# Nanobody design against the phosphocarrier protein HPr

The target was the phosphocarrier protein HPr from Secundilactobacillus.

Target sequence: MVSTTVKVIASEGLTGDKVNQLTNELAKYDFTITLAYNGTKTNANSSLGVMSLGVPSGAEIEIGVEGTTEQLESAVQTLIDHQVVAKL

Starting nanobody, numbered sequentially rather than by an antibody scheme: ELQLVESGGGLVQAGGSLTVSCAASGFTFDVHIMGWSRQAPGKERELVAAISSGGRTGYADTVKGRFTISRDNAKNTLYLQMNSLKPEDTAMYYCAADDLEIVGGRVRYKEYWGQGTQVTVSG

The two are predicted to dock like this:
Amino acid sequence: MVSTTVKVIASEGLTGDKVNQLTNELAKYDFTITLAYNGTKTNANSSLGVMSLGVPSGAEIEIGVEGTTEQLESAVQTLIDHQVVAKL
Amino acid sequence: ELQLVESGGGLVQAGGSLTVSCAASGFTFDVHIMGWSRQAPGKERELVAAISSGGRTGYADTVKGRFTISRDNAKNTLYLQMNSLKPEDTAMYYCAADDLEIVGGRVRYKEYWGQGTQVTVSG
């Protein structure tokens, strides 16, 4: 498990259409991706799980992968490309 | 075996309130993440609210401050209290639950939902 901390920049936080975008794009990967916020972790493929985290815009979250640093970087870049997160 | 049955939908005037309910059976309700999705005619289904097994909640921006999700684990029932309803809230409302699948050694989440309950807001 490798992970990094990113900042949520989506104006609504991790809610609504951004959750659907996030889960749809990350579901294309063949490795496990997790999101963690405020002591709670969920699988990034679970739209209910991600929304239930209640992450507001501007919050820091941990994104993790069961895999390599390259896989982590790819997942992070996907979220950056969709304007969900930014590197700290 | 997993069953989700929504009820409580109906016709309501704009500015009004309505509570929809979801009776759940066939699984251990209190350990699952639950939520509500909605689908208006000609539109894609969207998540509106979710509640974790531990009671943490999240809402879509379009309903935040107006909708409240809650659960009663003793009754295996999920609720959505909808206040200050608008015509754009008109949709079929589906109760949803996640479940864990292992496919090819990978953890995948499968979302289950019921047949829905119609909420129509006229104004």

All structures and binding effects described here were predicted by computation, and none was measured.

## Step 1: I33V, S52N

After I33V and S52N, the binder showed a predicted gain in affinity over the starting design. In CDR1, the smaller Val33 kept the contacts that isoleucine had made with target Leu48 and Gly49. In CDR2, serine had only grazed target Ser52, and the longer Asn52 also came within reach of target Thr40. These small differences did not clearly explain the gain. The variant became the incumbent, the design on which further mutations were made.

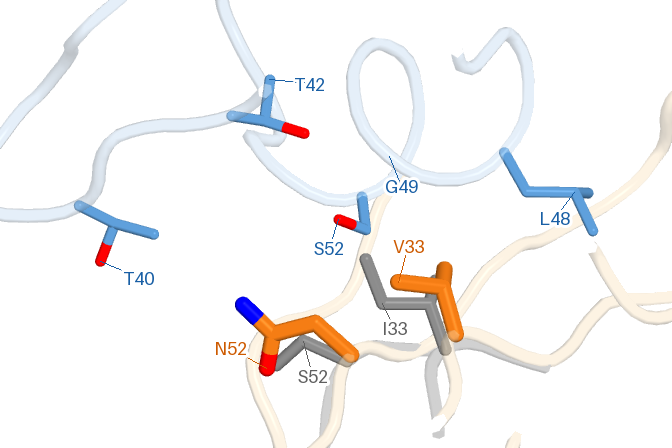
I33V and S52N near target Thr40, Leu48, Gly49 and Ser52, with old side chains in gray, new ones in orange and target residues in blue. The close-ups each come from a single predicted structure, whose polar contacts are dashed; the text follows the consensus of the predictions, so the two can differ.

## Step 2: M34T, A50L, I51H, R56Y

With M34T, A50L, I51H and R56Y, predicted binding weakened sharply, and the variant was dropped. No reliable model of the complex emerged. In the incumbent's CDR2, Ala50 sat against target Leu48, Met51 and Ser52, while Arg56 hydrogen-bonded to target Thr40 and the backbone of Tyr37 and Asn38. Leucine may have crowded the first site, and tyrosine probably could not replace arginine's several hydrogen-bond donors.

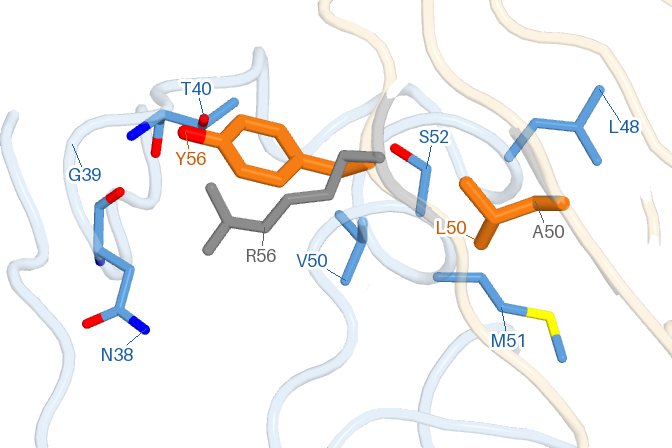
R56Y and A50L, overlaid on the incumbent's pose, near target Asn38, Thr40, Leu48 and Met51.

## Step 3: I51H, G58F

When I51H and G58F were applied to CDR2, the modelled hold on the target became much weaker, so neither was kept. Phe58 leaned on target Met51, which glycine had only brushed, and His51 made no lasting contact. The binder shifted, separating its Ala50 from target Leu48 and Ser52, and its Val33 from target Gly49. Binder Asp61 also approached the like-charged target Asp17. The new ring may have needed more room than the original arrangement allowed.

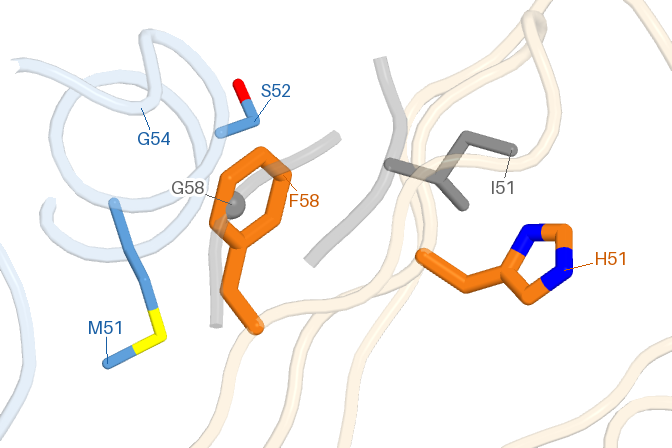
G58F and I51H beside target Met51, Ser52 and Gly54.

## Step 4: A50W, R56Y, Y59W, D98W

With A50W, R56Y, Y59W and D98W, the binder was predicted to hold the target far less firmly, and the incumbent stayed. In CDR3, Asp98 had hydrogen-bonded to target Ser46 and rested against Leu48. Aromatic rings now replaced this polar group, Arg56 and the small Ala50. The variant could not be placed with confidence, so crowding and lost hydrogen bonds were only likely explanations.

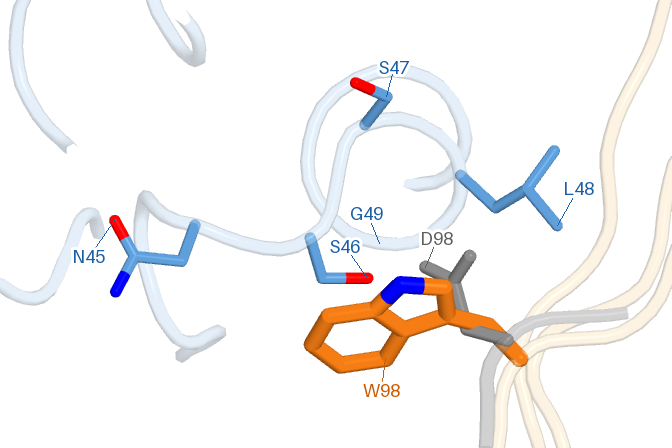
D98W, overlaid on the incumbent's pose, beside target Ser46, Ser47 and Leu48.

## Step 5: M34W, R56T

Introduced into the incumbent, M34W and R56T produced a large loss in predicted binding and were discarded. Binder position 34 stayed at the fringe of target Leu48. Thr56 lost arginine's hydrogen bonds to target Tyr37, Asn38 and Thr40, and merely skimmed Ser52 and Leu53. Threonine's short reach was a plausible cause, although the bulky Trp34 could also have strained the nanobody's fold.

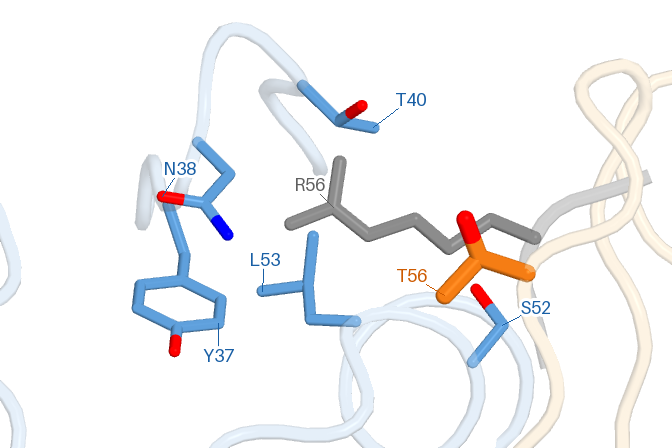
R56T with target Tyr37, Asn38, Thr40, Ser52 and Leu53.

## Step 6: G58H, Y109S

G58H and Y109S pushed predicted binding steeply downward and were not retained. In CDR3, Tyr109 had lain across target Asn43, Asn45 and Ser46, a surface that serine was probably too small to cover. Histidine also put a ring at binder position 58, as phenylalanine had in step 3. There was no dependable bound structure to help separate the two effects.

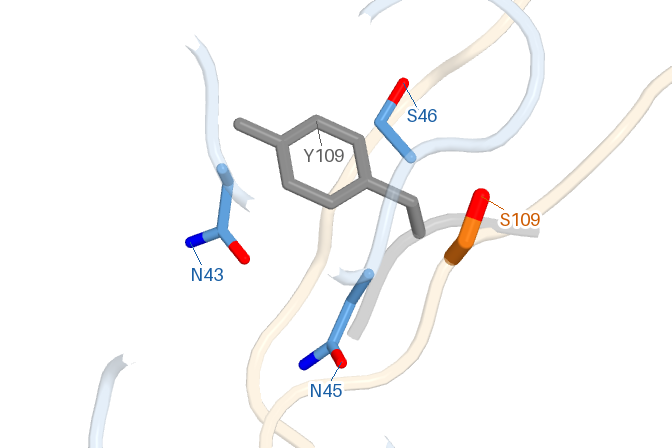
Y109S, overlaid on the incumbent's pose, with target Asn43, Asn45 and Ser46.

## Step 7: N52G, R56G, Y59F, Y109R

After N52G, R56G, Y59F and Y109R, the binder showed a loss in computed affinity, and the incumbent stood. Gly56 gave up the arginine's hydrogen bonds, while Gly52 and Phe59 stayed peripheral. Arg109 no longer covered target Asn43 but remained against Asn45 and Ser46, bonding to the Asn45 backbone. The backbones of binder Thr57 and target Ser52 also formed a hydrogen bond. These additions may have offset part of the loss.

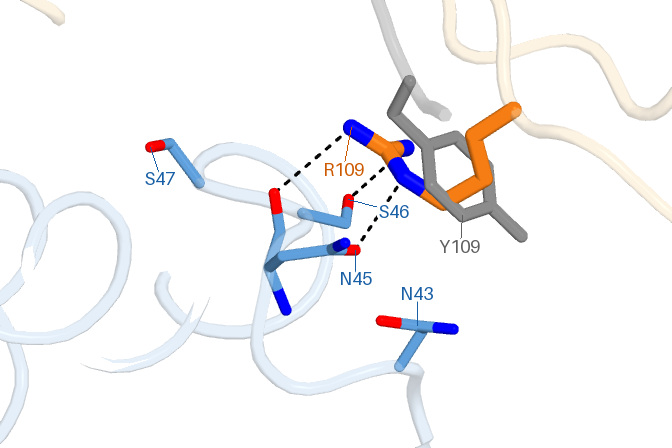
Y109R next to target Asn43, Asn45, Ser46 and Ser47.

## Step 8: G35M, A50S

With G35M and A50S, modelled binding weakened greatly, and the pair was set aside. Both binder positions had faced target Leu48, with Gly35 only just reaching it. The variant's placement was uncertain, but methionine may have filled space that the leucine needed, and serine would have brought a hydroxyl into a largely nonpolar contact.

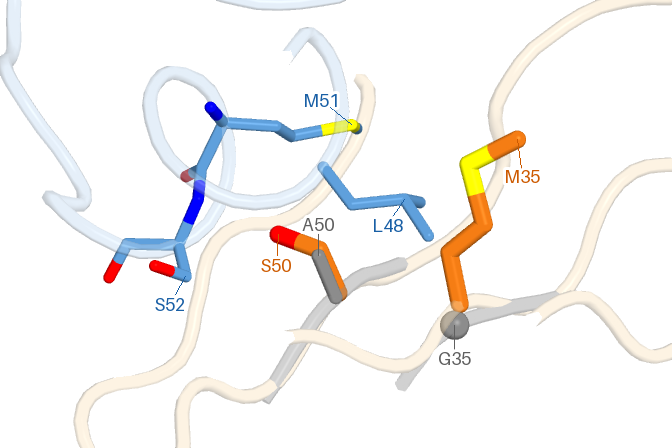
A50S and G35M, overlaid on the incumbent's pose, near target Leu48, Met51 and Ser52.

## Step 9: V33F, N52H, R56F, E111W

When V33F, N52H, R56F and E111W were applied, binding was predicted to weaken severely, and none was carried forward. No trustworthy complex was obtained. Phenylalanine's side chain could not supply the hydrogen bonds of binder Arg56, and large rings at binder positions 33 and 111 may have obstructed target Leu48.

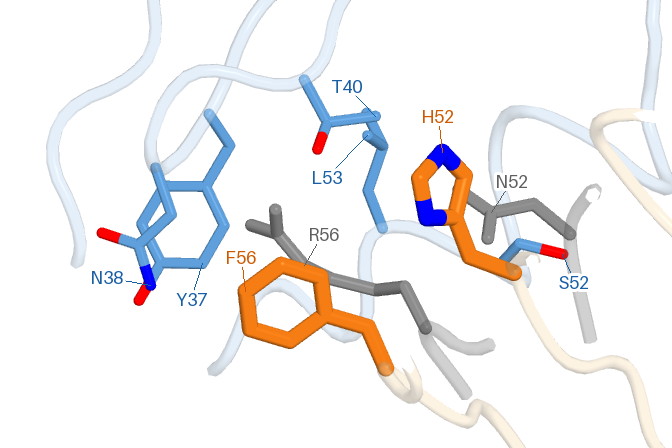
R56F and N52H with target Tyr37, Asn38, Thr40 and Ser52.

## Step 10: V33L, N52Y, Y59V, D98G

With V33L, N52Y, Y59V and D98G, the binder held the target much less firmly in the prediction, leaving the incumbent in place. Leu33 preserved the contacts with target Leu48 and Gly49, and binder positions 52 and 59 remained marginal. Gly98, however, lost the hydrogen bond to target Ser46 and most of its contact with Leu48, while binder Tyr109 slipped off target Asn43. The CDR3 losses seemed the likeliest cause.

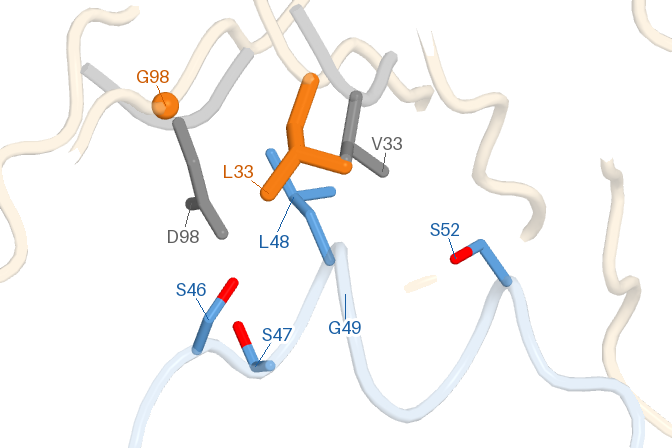
V33L and D98G around target Ser46, Leu48 and Gly49.

## Step 11: A50W, R56S, T57Y, Y59M

Introduced into the incumbent's CDR2, A50W, R56S, T57Y and Y59M produced a large computed loss in binding and were rejected. Trp50 met target Gly16 and Met51, leaving Leu48 and Ser52, and the other mutated residues had no stable contact. The binder moved, gaining a hydrogen bond from its framework Glu44 to target Asn24 but losing the one from its Asp98 to target Ser46. Tryptophan had probably outgrown the space that alanine occupied.

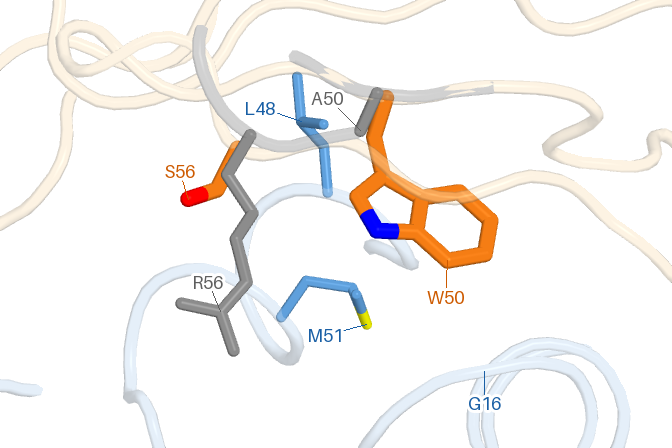
A50W and R56S with target Gly16, Leu48 and Met51, the incumbent overlaid on the variant's pose.

## Step 12: D98E, D99T, R106K, E111F

The CDR3 mutations D98E, D99T, R106K and E111F pushed predicted binding downward, and the incumbent remained. Glu98 reproduced aspartate's contacts with target Ser46 and Leu48, and binder position 99 stayed off the interface. Lys106 lost arginine's hydrogen bond to the target Tyr29 backbone and its contact with target Asp30. Phe111 lost glutamate's light touch on target Ser47 and Leu48, and binder Arg56 came away from target Leu53. Any of these losses could have contributed.

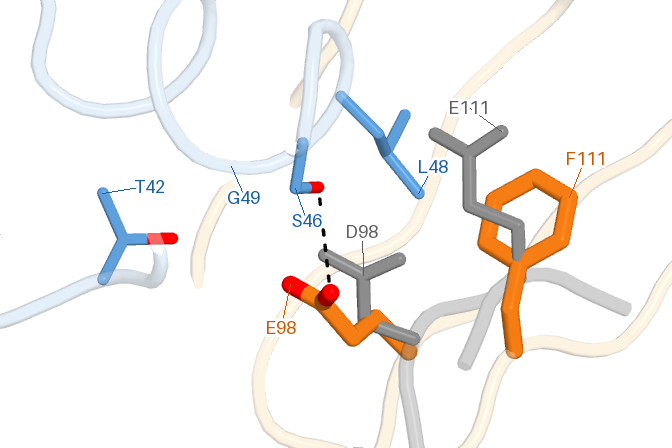
D98E and E111F near target Ser46, Leu48 and Gly49, the incumbent overlaid on the variant's pose.

## Step 13: V33I, V107A

After V33I and V107A, the binder showed roughly the same predicted affinity as the incumbent, which was kept. Ile33 touched target Leu48 and Gly49 just as valine had, and Ala107 in CDR3 gave up only a faint contact with target Asn45. Either branched residue therefore seemed acceptable at position 33. This hinted that Asn52 had mattered more in step 1, though no variant isolated it.

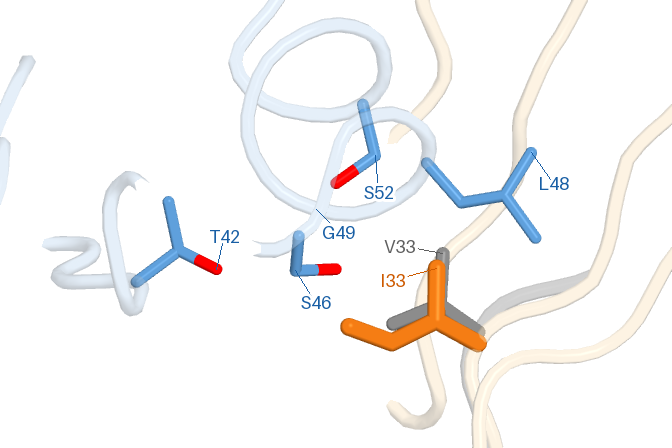
V33I beside target Leu48, Gly49 and Ser52.

## Step 14: N52S, D98S

With N52S and D98S, computed binding weakened markedly, and both were dropped. Binder Ser52 lost asparagine's slight contact with target Thr40. Ser98 made no hydrogen bond to target Ser46 and only grazed Leu48. As in step 10, a shorter, uncharged residue at position 98 seemed unable to do aspartate's job, but both variants had also replaced Asn52.

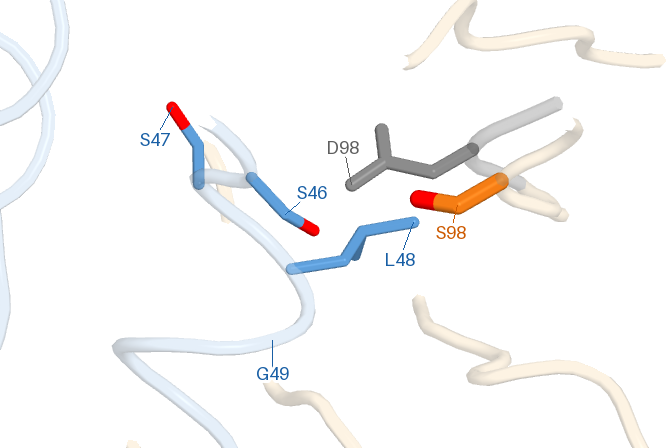
D98S with target Ser46, Ser47, Leu48 and Gly49.

## Step 15: A50D, I51D, T57D, A96L

When A50D, I51D, T57D and A96L were applied, the predicted interaction became far weaker, and the incumbent was unchanged. Leu96 still met target Leu48, but Asp50 retained only target Met51, and the other new aspartates found no partner. The binder shifted, breaking the bonds from its Arg56 to target Asn38 and Thr40 and bringing its Glu46 near target Asp17. Burying carboxylates against a largely nonpolar patch was probably costly.

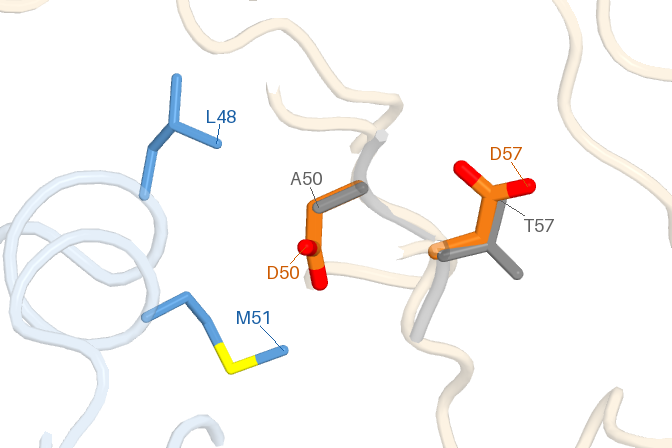
A50D and T57D near target Leu48 and Met51, the incumbent overlaid on the variant's pose.

## Step 16: R56Y, R106E

With R56Y and R106E, the binder was expected to hold the target less firmly, and the pair was not adopted. Tyr56 brushed target Asn38, Thr40 and Ser52 without arginine's hydrogen bonds. Glu106 lost the contacts with target Tyr29 and Asp30. Its carboxylate could not donate a hydrogen bond to a backbone carbonyl and may have been repelled by the aspartate.

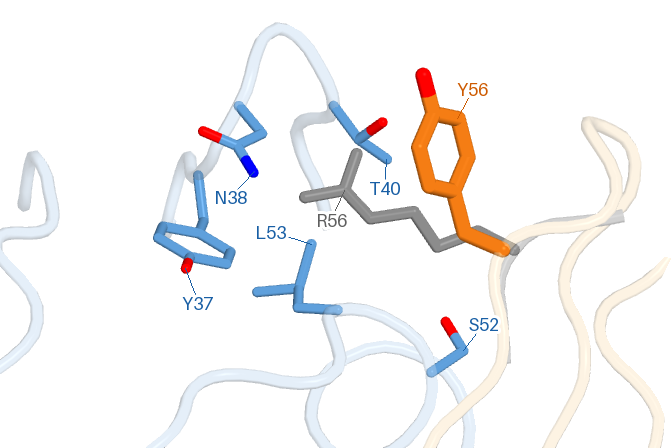
R56Y among target Tyr37, Asn38, Thr40 and Ser52.

## Step 17: D30S, D98E, E101I, R106K

Introduced into the incumbent, D30S, D98E, E101I and R106K produced a gain in predicted binding, and all were carried forward. Glu98 kept the hydrogen bond to target Ser46 and added bonds to the backbone of Ser47 and Leu48. Its extra methylene plausibly let the carboxylate reach free amide groups at the start of that helix. Lys106 only skimmed target Lys28 and Asp30, without arginine's bond to Tyr29.

Binder positions 30 and 101 made no stable contact before or after, though both shed negative charge. D98E had not formed the extra bonds in step 12, so any benefit from it appeared to depend on the accompanying mutations.

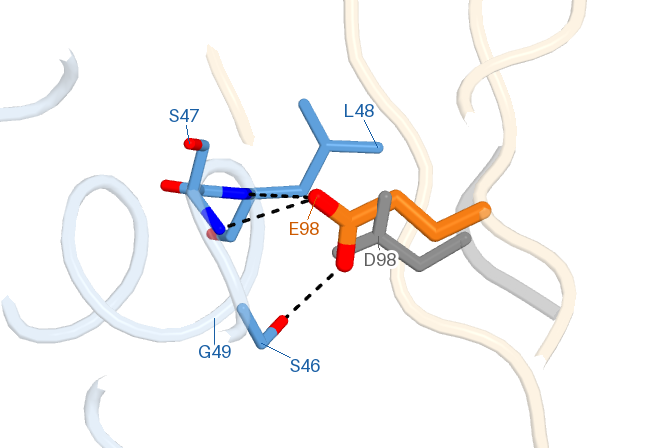
D98E beside target Ser46, Ser47, Leu48 and Gly49.

## Step 18: Y59V, D99V, L100P, E111M

Y59V, D99V, L100P and E111M pushed predicted binding upward, and the variant became the incumbent. Met111 settled against target Leu48, which glutamate had scarcely reached, and a flexible nonpolar chain probably suited that leucine better than a charge. Val59 remained at the edge of target Thr15 and Met51. Val99 and Pro100 stayed off the target but may have stiffened CDR3, so the gain could not be assigned to one mutation.

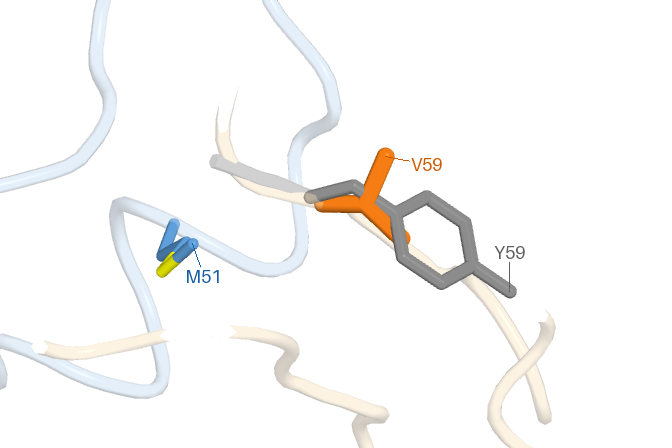
Y59V near target Met51.

## The final design

The design from step 18 was the best overall and was predicted to bind far better than the start. It carried D30S, I33V, S52N, Y59V, D98E, D99V, L100P, E101I, R106K and E111M. In its confidently modelled complex, Lys106 made the contacts with target Tyr29 and Asp30 that arginine had once made.

Final sequence: ELQLVESGGGLVQAGGSLTVSCAASGFTFSVHVMGWSRQAPGKERELVAAINSGGRTGVADTVKGRFTISRDNAKNTLYLQMNSLKPEDTAMYYCAAEVPIIVGGKVRYKMYWGQGTQVTVSG

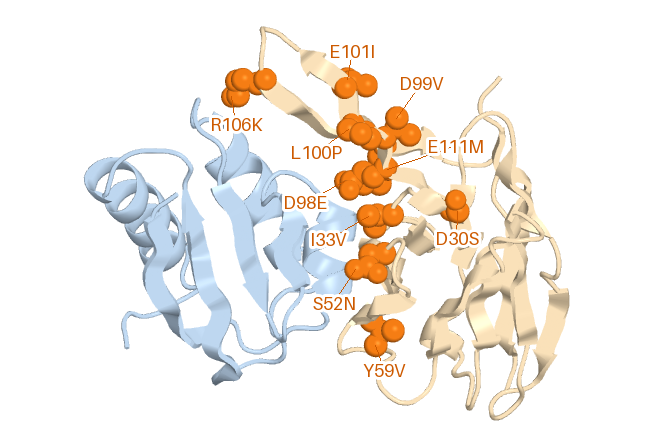
The final complex, with the target in pale blue, the binder in pale orange and side chains that differ from the start as orange spheres.

## What the target wanted from a binder

The predictions favored a close-fitting nonpolar surround for target Leu48 and Met51. The binder supplied it with valine or isoleucine at position 33, framework Leu47, a small Ala50 and a flexible Met111.

Around this patch, they favored long polar side chains able to reach the target's backbone. Binder Arg56 bonded to target Tyr37, Asn38, Thr40 and Leu53, and every variant that replaced it fared worse. An acid at binder position 98, glutamate in the best designs, engaged target Ser46 through Leu48. A basic residue at position 106 suited target Tyr29 and Asp30, while binder Tyr109 covered target Asn43, Asn45 and Ser46.

The predictions disfavored bulk or polarity at binder position 50, large replacements for Gly35 or Gly58, removal of the acid at 98 and negative charge at 106. Because every step combined mutations, these preferences were inferred from groups of changes and not from isolated ones.